The target is a bacterial gamma-glutamylcyclotransferase.

Target sequence: MNMTDGPETVDGGSAGSTEPRRFRSRGFHLFTYGTLQRGQEGASLLEGCVRIGPATVQGSLYDIDGEYPALVLAGKGRVEGEIWRCPPEVLARLDEYEGVSEGLFRRVATEAGGLACWVYVAGPKLARRLTPRRRIPSGRWPPEEKIED

Starting minibinder sequence: DEREEIKKLITTLKPLIEEYIEKNGDDDYKEFVEELYSAVEEYYDKGKTDQAIDLLYILKIIITD

Predicted structure:
Amino acid sequence: MNMTDGPETVDGGSAGSTEPRRFRSRGFHLFTYGTLQRGQEGASLLEGCVRIGPATVQGSLYDIDGEYPALVLAGKGRVEGEIWRCPPEVLARLDEYEGVSEGLFRRVATEAGGLACWVYVAGPKLARRLTPRRRIPSGRWPPEEKIED
Amino acid sequence: DEREEIKKLITTLKPLIEEYIEKNGDDDYKEFVEELYSAVEEYYDKGKTDQAIDLLYILKIIITD
């Protein structure tokens, strides 16, 4: 199995394409469920991306000190989030934000909304923080969408 | 072939998983570890070796001190 064959270049048209589609062929889809959602702390990092819409994945969501969630693709829960389509140059700053090089999160391939997507899941640095007490049973982050009316 | 390597890792970790569950009497921790292990087996059965390896690595960290 090849982890690098994720959702990158889903619209590939390099060979045989006569026109400008190859400038767009190296984009990717991203499933977000935490601070990288519309209206959340990290949303500005998605500048240049297009929000496709809401989606879910099967898995478990964990609260990390009330600051951000971490996904594990295990269990029978539903995790709610959104799909974005991003130009390829966005990937590096997302990896940096998610601390991929430090092992905080890992970027893995998944399917959401019928699309192959990248998603950031808990990495080894977070492993010991994945405890039942930190589980977010609703699968939604922020864990409560209480409208401050 | 990669499936054989994953199978060996699963076999190696299984007694450590059982030891972790015995040392932690909390049913929530048992259920948590069992969910991870079940996901590893599911990915293995579906031939998704990269996903199985990722979860095995996380599980190994959780169950070892």
């Amino acid at each position: 199995m090849n982890m690098t064959d994720g959702p990158e270049t889903v619209d590939g048209g390099s060979a045989g394409s006569t026109e400008p589609r190859r400038f767009r062929s190296r984009g990717f889809h991203l499933f977000t469920y935490g601070t990288l959602q519309r209206g959340q702390e990290g949303a500005s990092l998605l500048e240049g991306c297009v929000r496709i819409g809401p989606a879910t994945v099967q898995g478990s969501l964990y609260d990390i000190d009330g600051e951000y969630p971490a996904l594990v693709l295990a269990g029978k829960g539903r995790v709610e989030g959104e799909i974005w389509r991003c130009p390829p140059e966005v990937l590096a700053r997302l990896d940096e934000y998610e601390g991929v090089s430090e092992g905080l999160f890992r970027r893995v391939a998944t399917e959401a909304g019928g699309l192959a997507c990248w998603v950031y899941v808990a990495g080894p640095k977070l492993a010991r923080r994945l405890t039942p007490r930190r589980r977010i049973p609703s699968g939604r982050w922020p864990p409560e969408e209480k409208i401050e009316d | 072939d990669e499936r054989e390597e994953i199978k060996k890792l699963i076999t190696t970790l299984k007694p450590l998983i059982e030891e972790y569950i015995e040392k932690n009497g909390d049913d929530d921790y048992k259920e948590f570890v069992e969910e991870l292990y079940s996901a590893v087996e599911e990915y293995y059965d579906k031939g998704k070796t990269d996903q199985a390896i990722d979860l095995l690595y996380i599980l190994k960290i959780i169950i070892t001190d």

All structures and effects on binding described here are computed predictions, not laboratory measurements.

## Mutant 1: D50A

Consider D50A, which is predicted to improve binding. Neither side chain at this position in the binder's third helix touches the target steadily. Elsewhere, binder F32 and L55 gain packing against target T131 and A74 respectively, while binder Y57 leaves target P124. Alanine favors helices, but the contacts offer no direct explanation. D50A is carried forward.

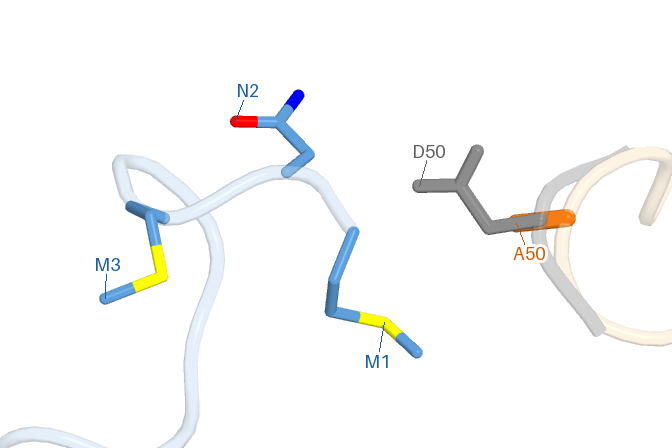
D50A near target M1, N2 and M3, with the old side chain gray, the new one orange and target residues blue. Here and below, any dashes link polar atoms that lie close in one sampled model; the description keeps to bonds found in a majority of the models.

## Mutant 2: D28N/E35M

Predicted binding after D28N/E35M deteriorates. Both edits remove negative charges from the second helix. N28 only grazes target P132, against which D28 packs, and M35 reaches target A74 but forfeits the salt bridge from E35 to target R135. Binder D26 also loses its bridge to target R133. Weaker charge pairing may be responsible, though neither edit is isolated. Both are dropped.

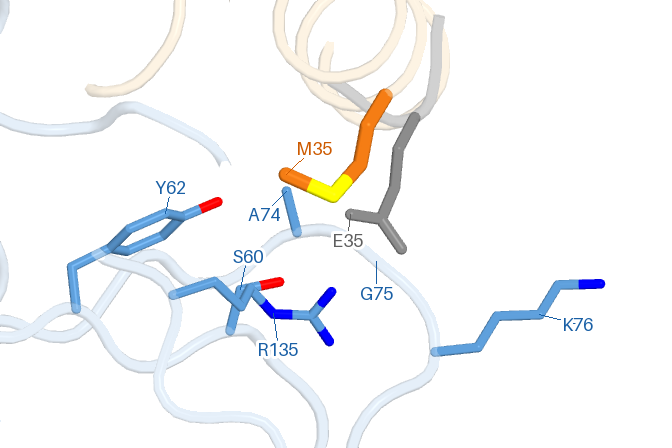
E35M among target Y62, A74, G75 and R135.

## Mutant 3: D26Q

The D26Q change greatly hurts predicted binding. The loop aspartate pairs with target R133, whereas neutral glutamine finds no lasting partner. Binder D28 and F32 also lose target P132, suggesting that the salt bridge steadies this edge of the interface in the current design. D26 stays.

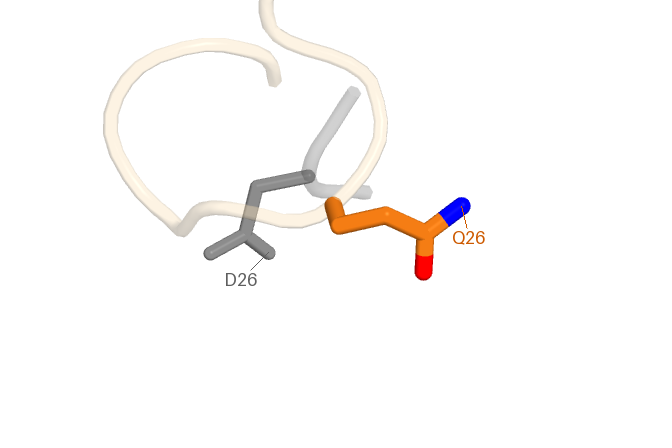
D26Q, with the old binder overlaid on the new pose and no target residue close enough to draw.

## Mutant 4: E2I/D54N

Consider E2I/D54N, which is expected to improve binding. Position 2 has no steady target contact either way. In the third helix, D54 forms a salt bridge with target R106; N54 instead packs against it and hydrogen-bonds to the backbone of target A122. Binder Q51 gains contacts with target V108 and A109, and binder Y57 regains target P124.

The third helix may sit more snugly, although the edits share the credit. The bridge from binder D26 to target R133 disappears, so it is not always essential. Both edits are kept.

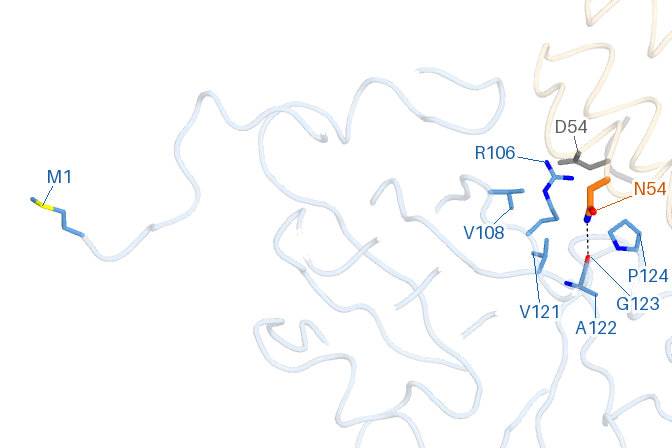
D54N beside target R106, V108 and A122.

## Mutant 5: A50K/N54I/D65W

Modelled binding after A50K/N54I/D65W deteriorates. K50, like alanine, makes no stable contact. I54 packs against target R106 and V121 but cannot form the side-chain hydrogen bond to target A122. At the binder's tip, W65 touches target R128 without aspartate's salt bridge. These polar losses may contribute, and the mutant is set aside.

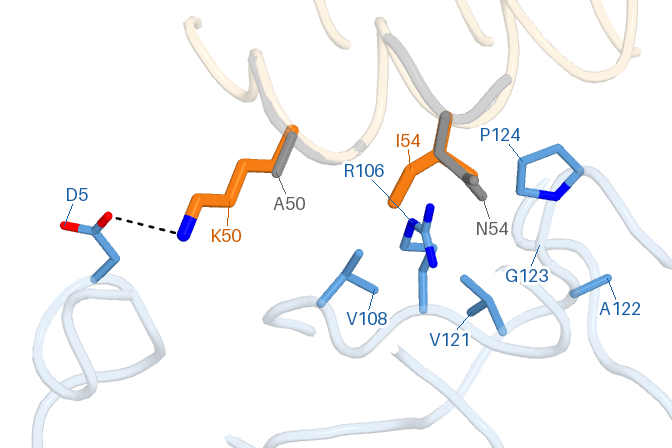
N54I and A50K, with target R106, V108, V121 and A122.

## Mutant 6: I58L

The I58L change hurts predicted binding. From the third helix, I58 packs against target G123, A127 and L130; leucine retains only the last two, and binder Y57 shifts from target P124 to R106. The two side chains are isomers, so shape is the likely issue. I58 stays.

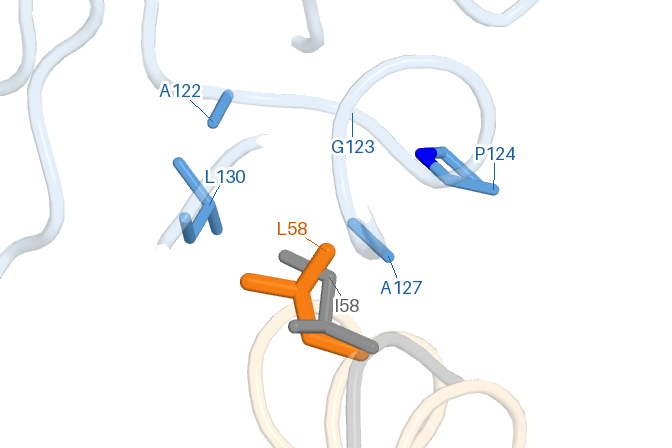
I58L facing target G123, A127 and L130.

## Mutant 7: N54V/I58V

Consider N54V/I58V, which is predicted to leave binding about the same. V54 gives up the hydrogen bond to target A122 and packs against target R106 and V108. V58 shares isoleucine's branching near the backbone but reaches only target A127. New packing may offset the losses, and the A122 bond appears dispensable here. The best design so far is unchanged.

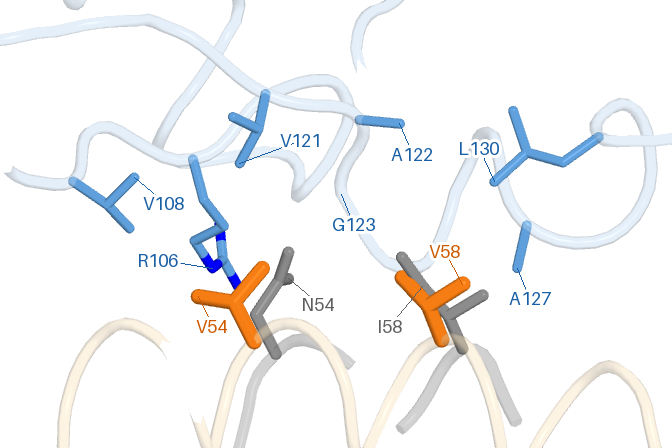
I58V and N54V, with target R106, V108, A122 and A127.

## Mutant 8: Y43F/A50Q/I58F

Predicted binding after Y43F/A50Q/I58F deteriorates sharply. No reliable pose emerges, so the new contacts cannot be read. F43 lacks the hydroxyl with which Y43 bonds to the backbone of target L73, and Q50 replaces a residue with no steady contact. A bulky ring at 58 could crowd the patch around target A127, but this is conjecture. The mutant is discarded.

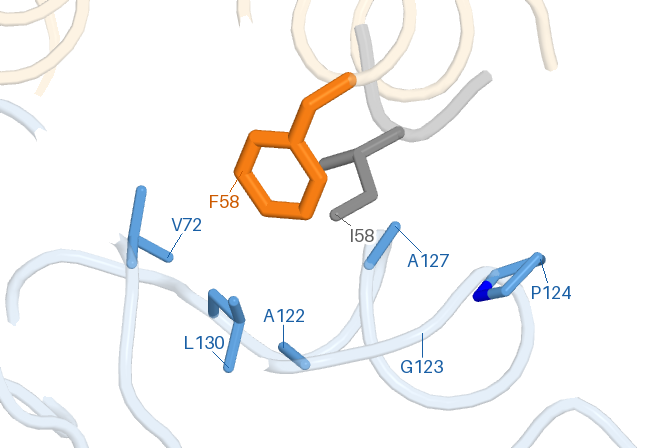
I58F near target G123, A127 and L130.

## Mutant 9: V33L/Y43F/Y57D

The V33L/Y43F/Y57D change helps predicted binding. Position 33 makes no steady contact before or after. In the second helix, F43 packs against target L73 in place of tyrosine's hydrogen bond. D57 preserves tyrosine's contact with target P124 and adds a salt bridge to target R106, which now also hydrogen-bonds to binder N54.

Giving this arginine two polar partners is a plausible source of the gain, though no edit is tested alone. All three are carried forward.

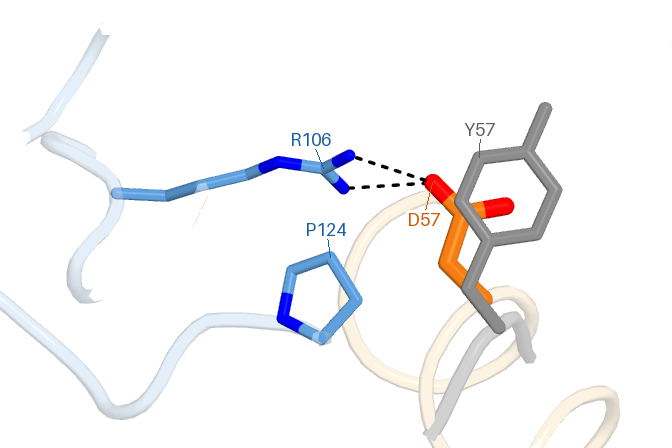
Y57D beside target R106 and P124.

## Mutant 10: I58L/I61V/D65Q

Consider I58L/I61V/D65Q, which is expected to have little effect on binding. This time L58 keeps all of isoleucine's partners, so leucine's fit seems to depend on its surroundings. V61 preserves packing against target P124, A127 and R128, along with a backbone hydrogen bond to R128. Q65 rests against that arginine, which D65 now only brushes. None is adopted.

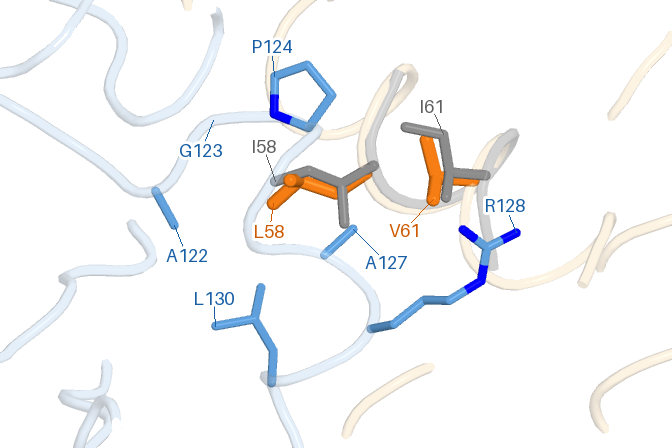
I58L and I61V along target G123, P124, A127, R128 and L130.

## Mutant 11: L16Q/I53V

Computed binding after L16Q/I53V remains comparable. Position 16, in the first helix, has no steady target contact, and either residue at 53 merely skims target R106. The interface appears to depend little on them, and neither edit is kept.

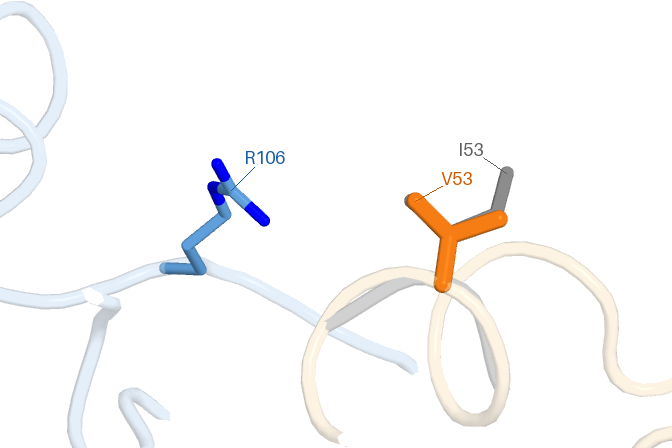
I53V near target R106.

## Mutant 12: K7R/F32L/D65Q

The K7R/F32L/D65Q change is neutral for predicted binding. In the second helix, L32 keeps phenylalanine's contact with target Y62 and trades target L130 for T131 and P132, suggesting that a nonaromatic hydrophobic residue can serve here. Position 7 remains without steady contact, and 65 still just grazes target R128. The edits are not retained.

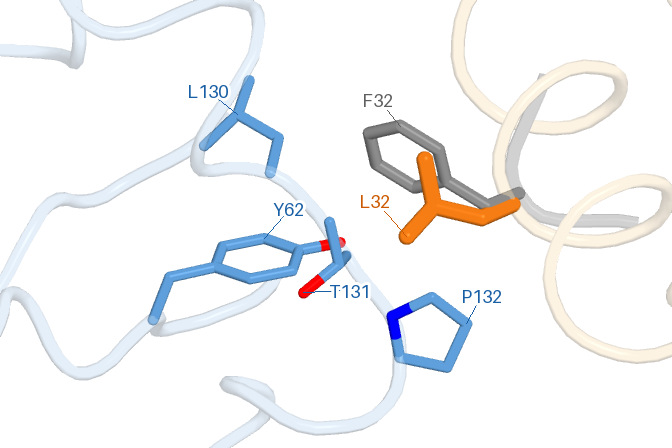
F32L among target Y62, L130, T131 and P132.

## Mutant 13: D28R/I62D

Consider D28R/I62D, which is predicted to make binding much worse. R28 still packs against target P132, but brings positive charge near target R133. D62 scarcely reaches target A127, a nonpolar partner for I62. Binder I58 also loses target G123, and binder I61 its hydrogen bond to target R128. Charge repulsion, disrupted hydrophobic packing or both may be responsible. The mutant is dropped.

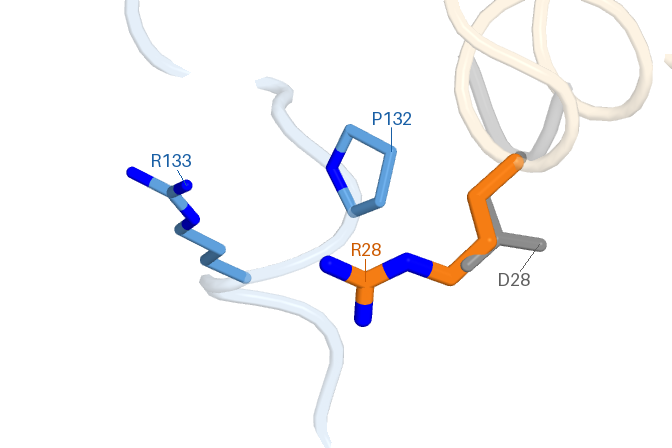
D28R near target P132 and R133.

## Mutant 14: E35D/L36R/I58L

Modelled binding after E35D/L36R/I58L deteriorates. D35 maintains contact with target G75. Whereas L36 lightly touches target V72 and A74, R36 packs against target L130 and hydrogen-bonds to its backbone. L58 loses target G123, and binder D28 and I62 lose their packing. The arginine may unsettle a largely nonpolar region, but I58L alone is already unfavorable in mutant 6. None is kept.

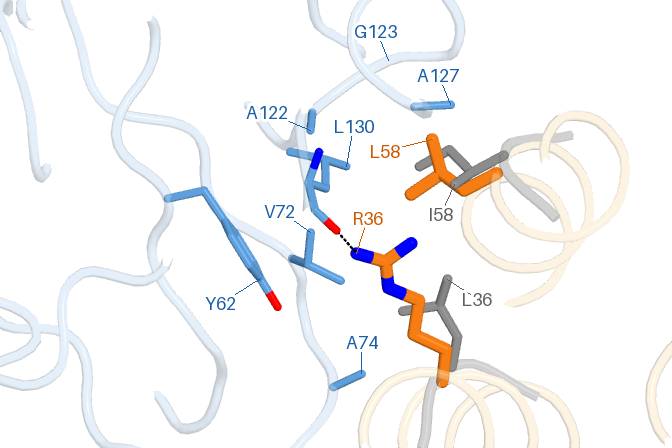
I58L and L36R, with target V72, A74, G123, A127 and L130.

## Mutant 15: D28E/I61V

The D28E/I61V change is neutral for expected binding. E28 conserves both the negative charge and the contact with target P132. The shorter V61 loses target P124 but holds target A127 and R128, including the backbone hydrogen bond, which may be enough. The best design so far stands.

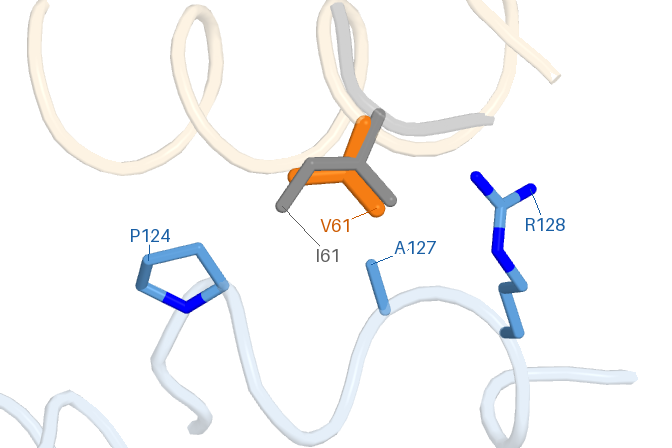
I61V beside target P124, A127 and R128.

## Mutant 16: I58M

Consider I58M, which is predicted to worsen binding. Methionine touches target A122 and G123 but abandons target A127 and L130. A flexible, unbranched chain seems to fill this patch less well than compact isoleucine, which is retained.

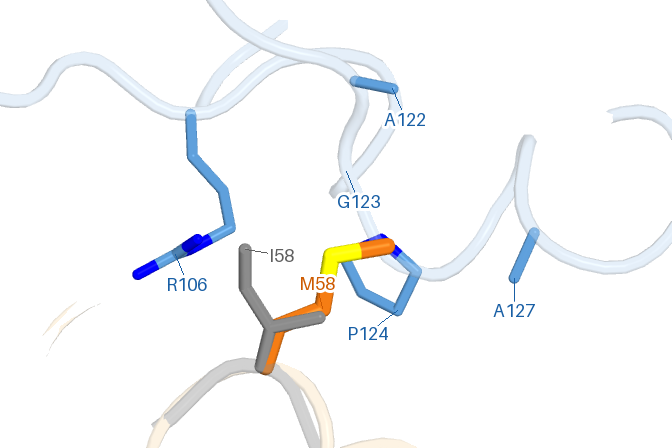
I58M near target A122, G123 and A127, with the old binder overlaid on the new pose.

## Mutant 17: Y29L/A50Q/L55V

Predicted binding after Y29L/A50Q/L55V remains comparable. L29 only brushes target P132, against which Y29 packs, but binder F32 gains that contact and may compensate. Positions 50 and 55 remain marginal, near target V108 and L73 respectively. With A50Q tolerated here and Y43F in mutant 9, I58F becomes the leading suspect in mutant 8. These edits are not adopted.

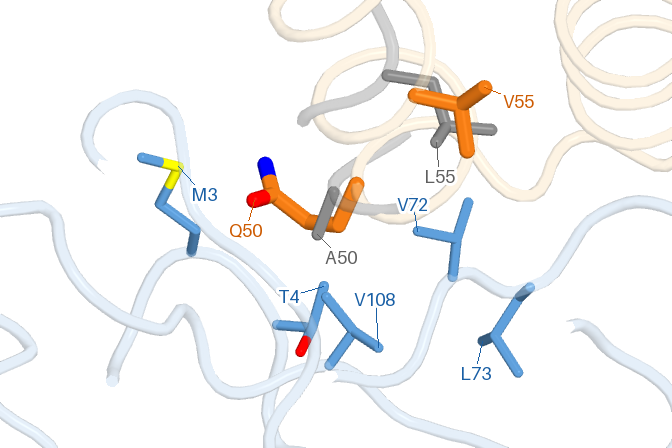
A50Q and L55V, with target V72, L73 and V108.

## Mutant 18: Y20F/Y29L/E35Q

The Y20F/Y29L/E35Q change is neutral for modelled binding. Position 20 makes no steady contact, and L29 again loosens the packing against target P132. Q35 touches target G75 as E35 does; since E35 has no salt bridge in this design, its charge probably matters little. The mutant is set aside.

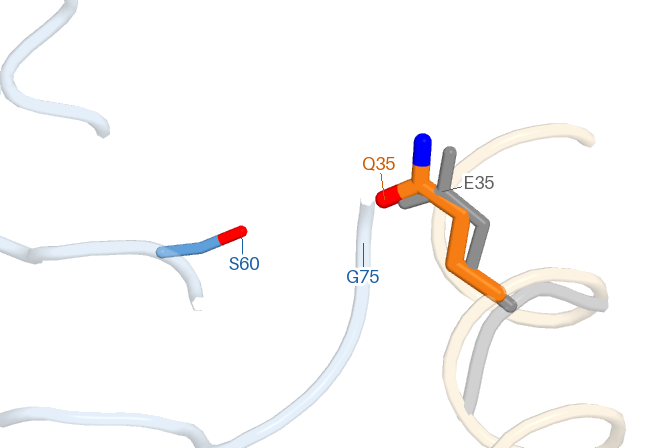
E35Q near target S60 and G75.

## Mutant 19: I61V/D65Q

Consider I61V/D65Q, which is expected to leave binding essentially unchanged. V61 packs only against target A127, losing P124 and R128, but keeps its backbone hydrogen bond to R128. Q65 adds another backbone bond to that arginine, perhaps balancing the lost packing. Neither edit is kept.

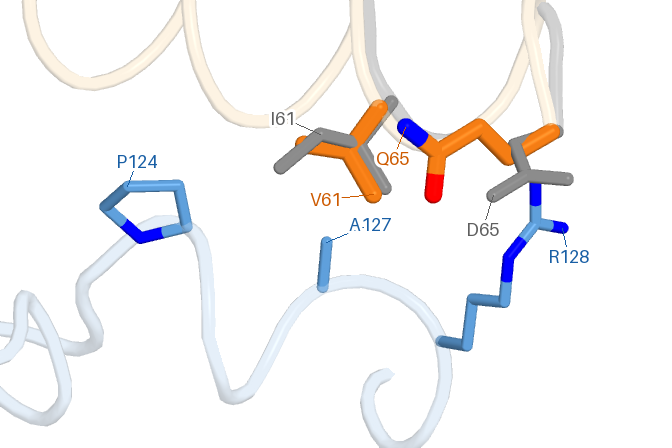
I61V and D65Q, with target P124, A127 and R128.

## The final design

The best design overall is mutant 9, which carries E2I/V33L/Y43F/D50A/D54N/Y57D. It is predicted to bind far better than the start, with a confidently modelled interface.

Final sequence: DIREEIKKLITTLKPLIEEYIEKNGDDDYKEFLEELYSAVEEFYDKGKTAQAINLLDILKIIITD

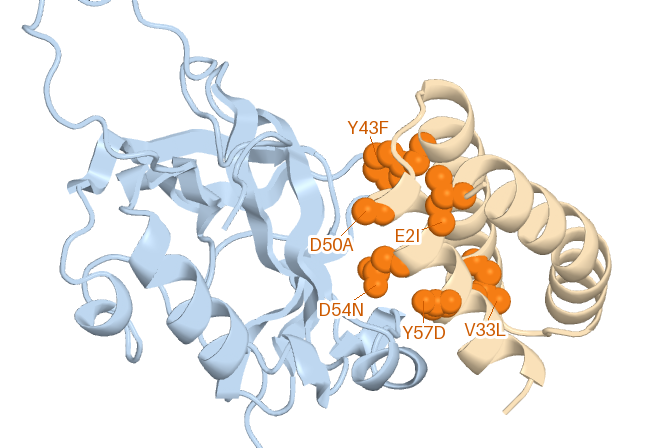
The final complex, with the target pale blue, the binder pale orange and side chains that differ from the start as orange spheres.

## What the target wants

The predictions favor an interface carried by the binder's second and third helices. On the third, isoleucine at 58 covers target G123, A127 and L130, flanked by isoleucine or valine at 61 and isoleucine at 62. N54 and an acidic residue at 57 engage target R106, while N54 and Q51 bond to the target backbone at A122 and A109 respectively.

On the second helix, the predictions favor phenylalanine or leucine at 32 against target Y62, phenylalanine at 43 against target L73, and an acidic residue at 28 near target P132. Binder Y29, E35 and A39 complete this face, with some latitude at 29 and 35.

The clearest changes to avoid are methionine or a lone leucine substitution at 58 and, at least in an early design, glutamine at 26. Phenylalanine at 58, aspartate at 62 and arginine at 28 or 36 are also suspect, although each appears only alongside other edits.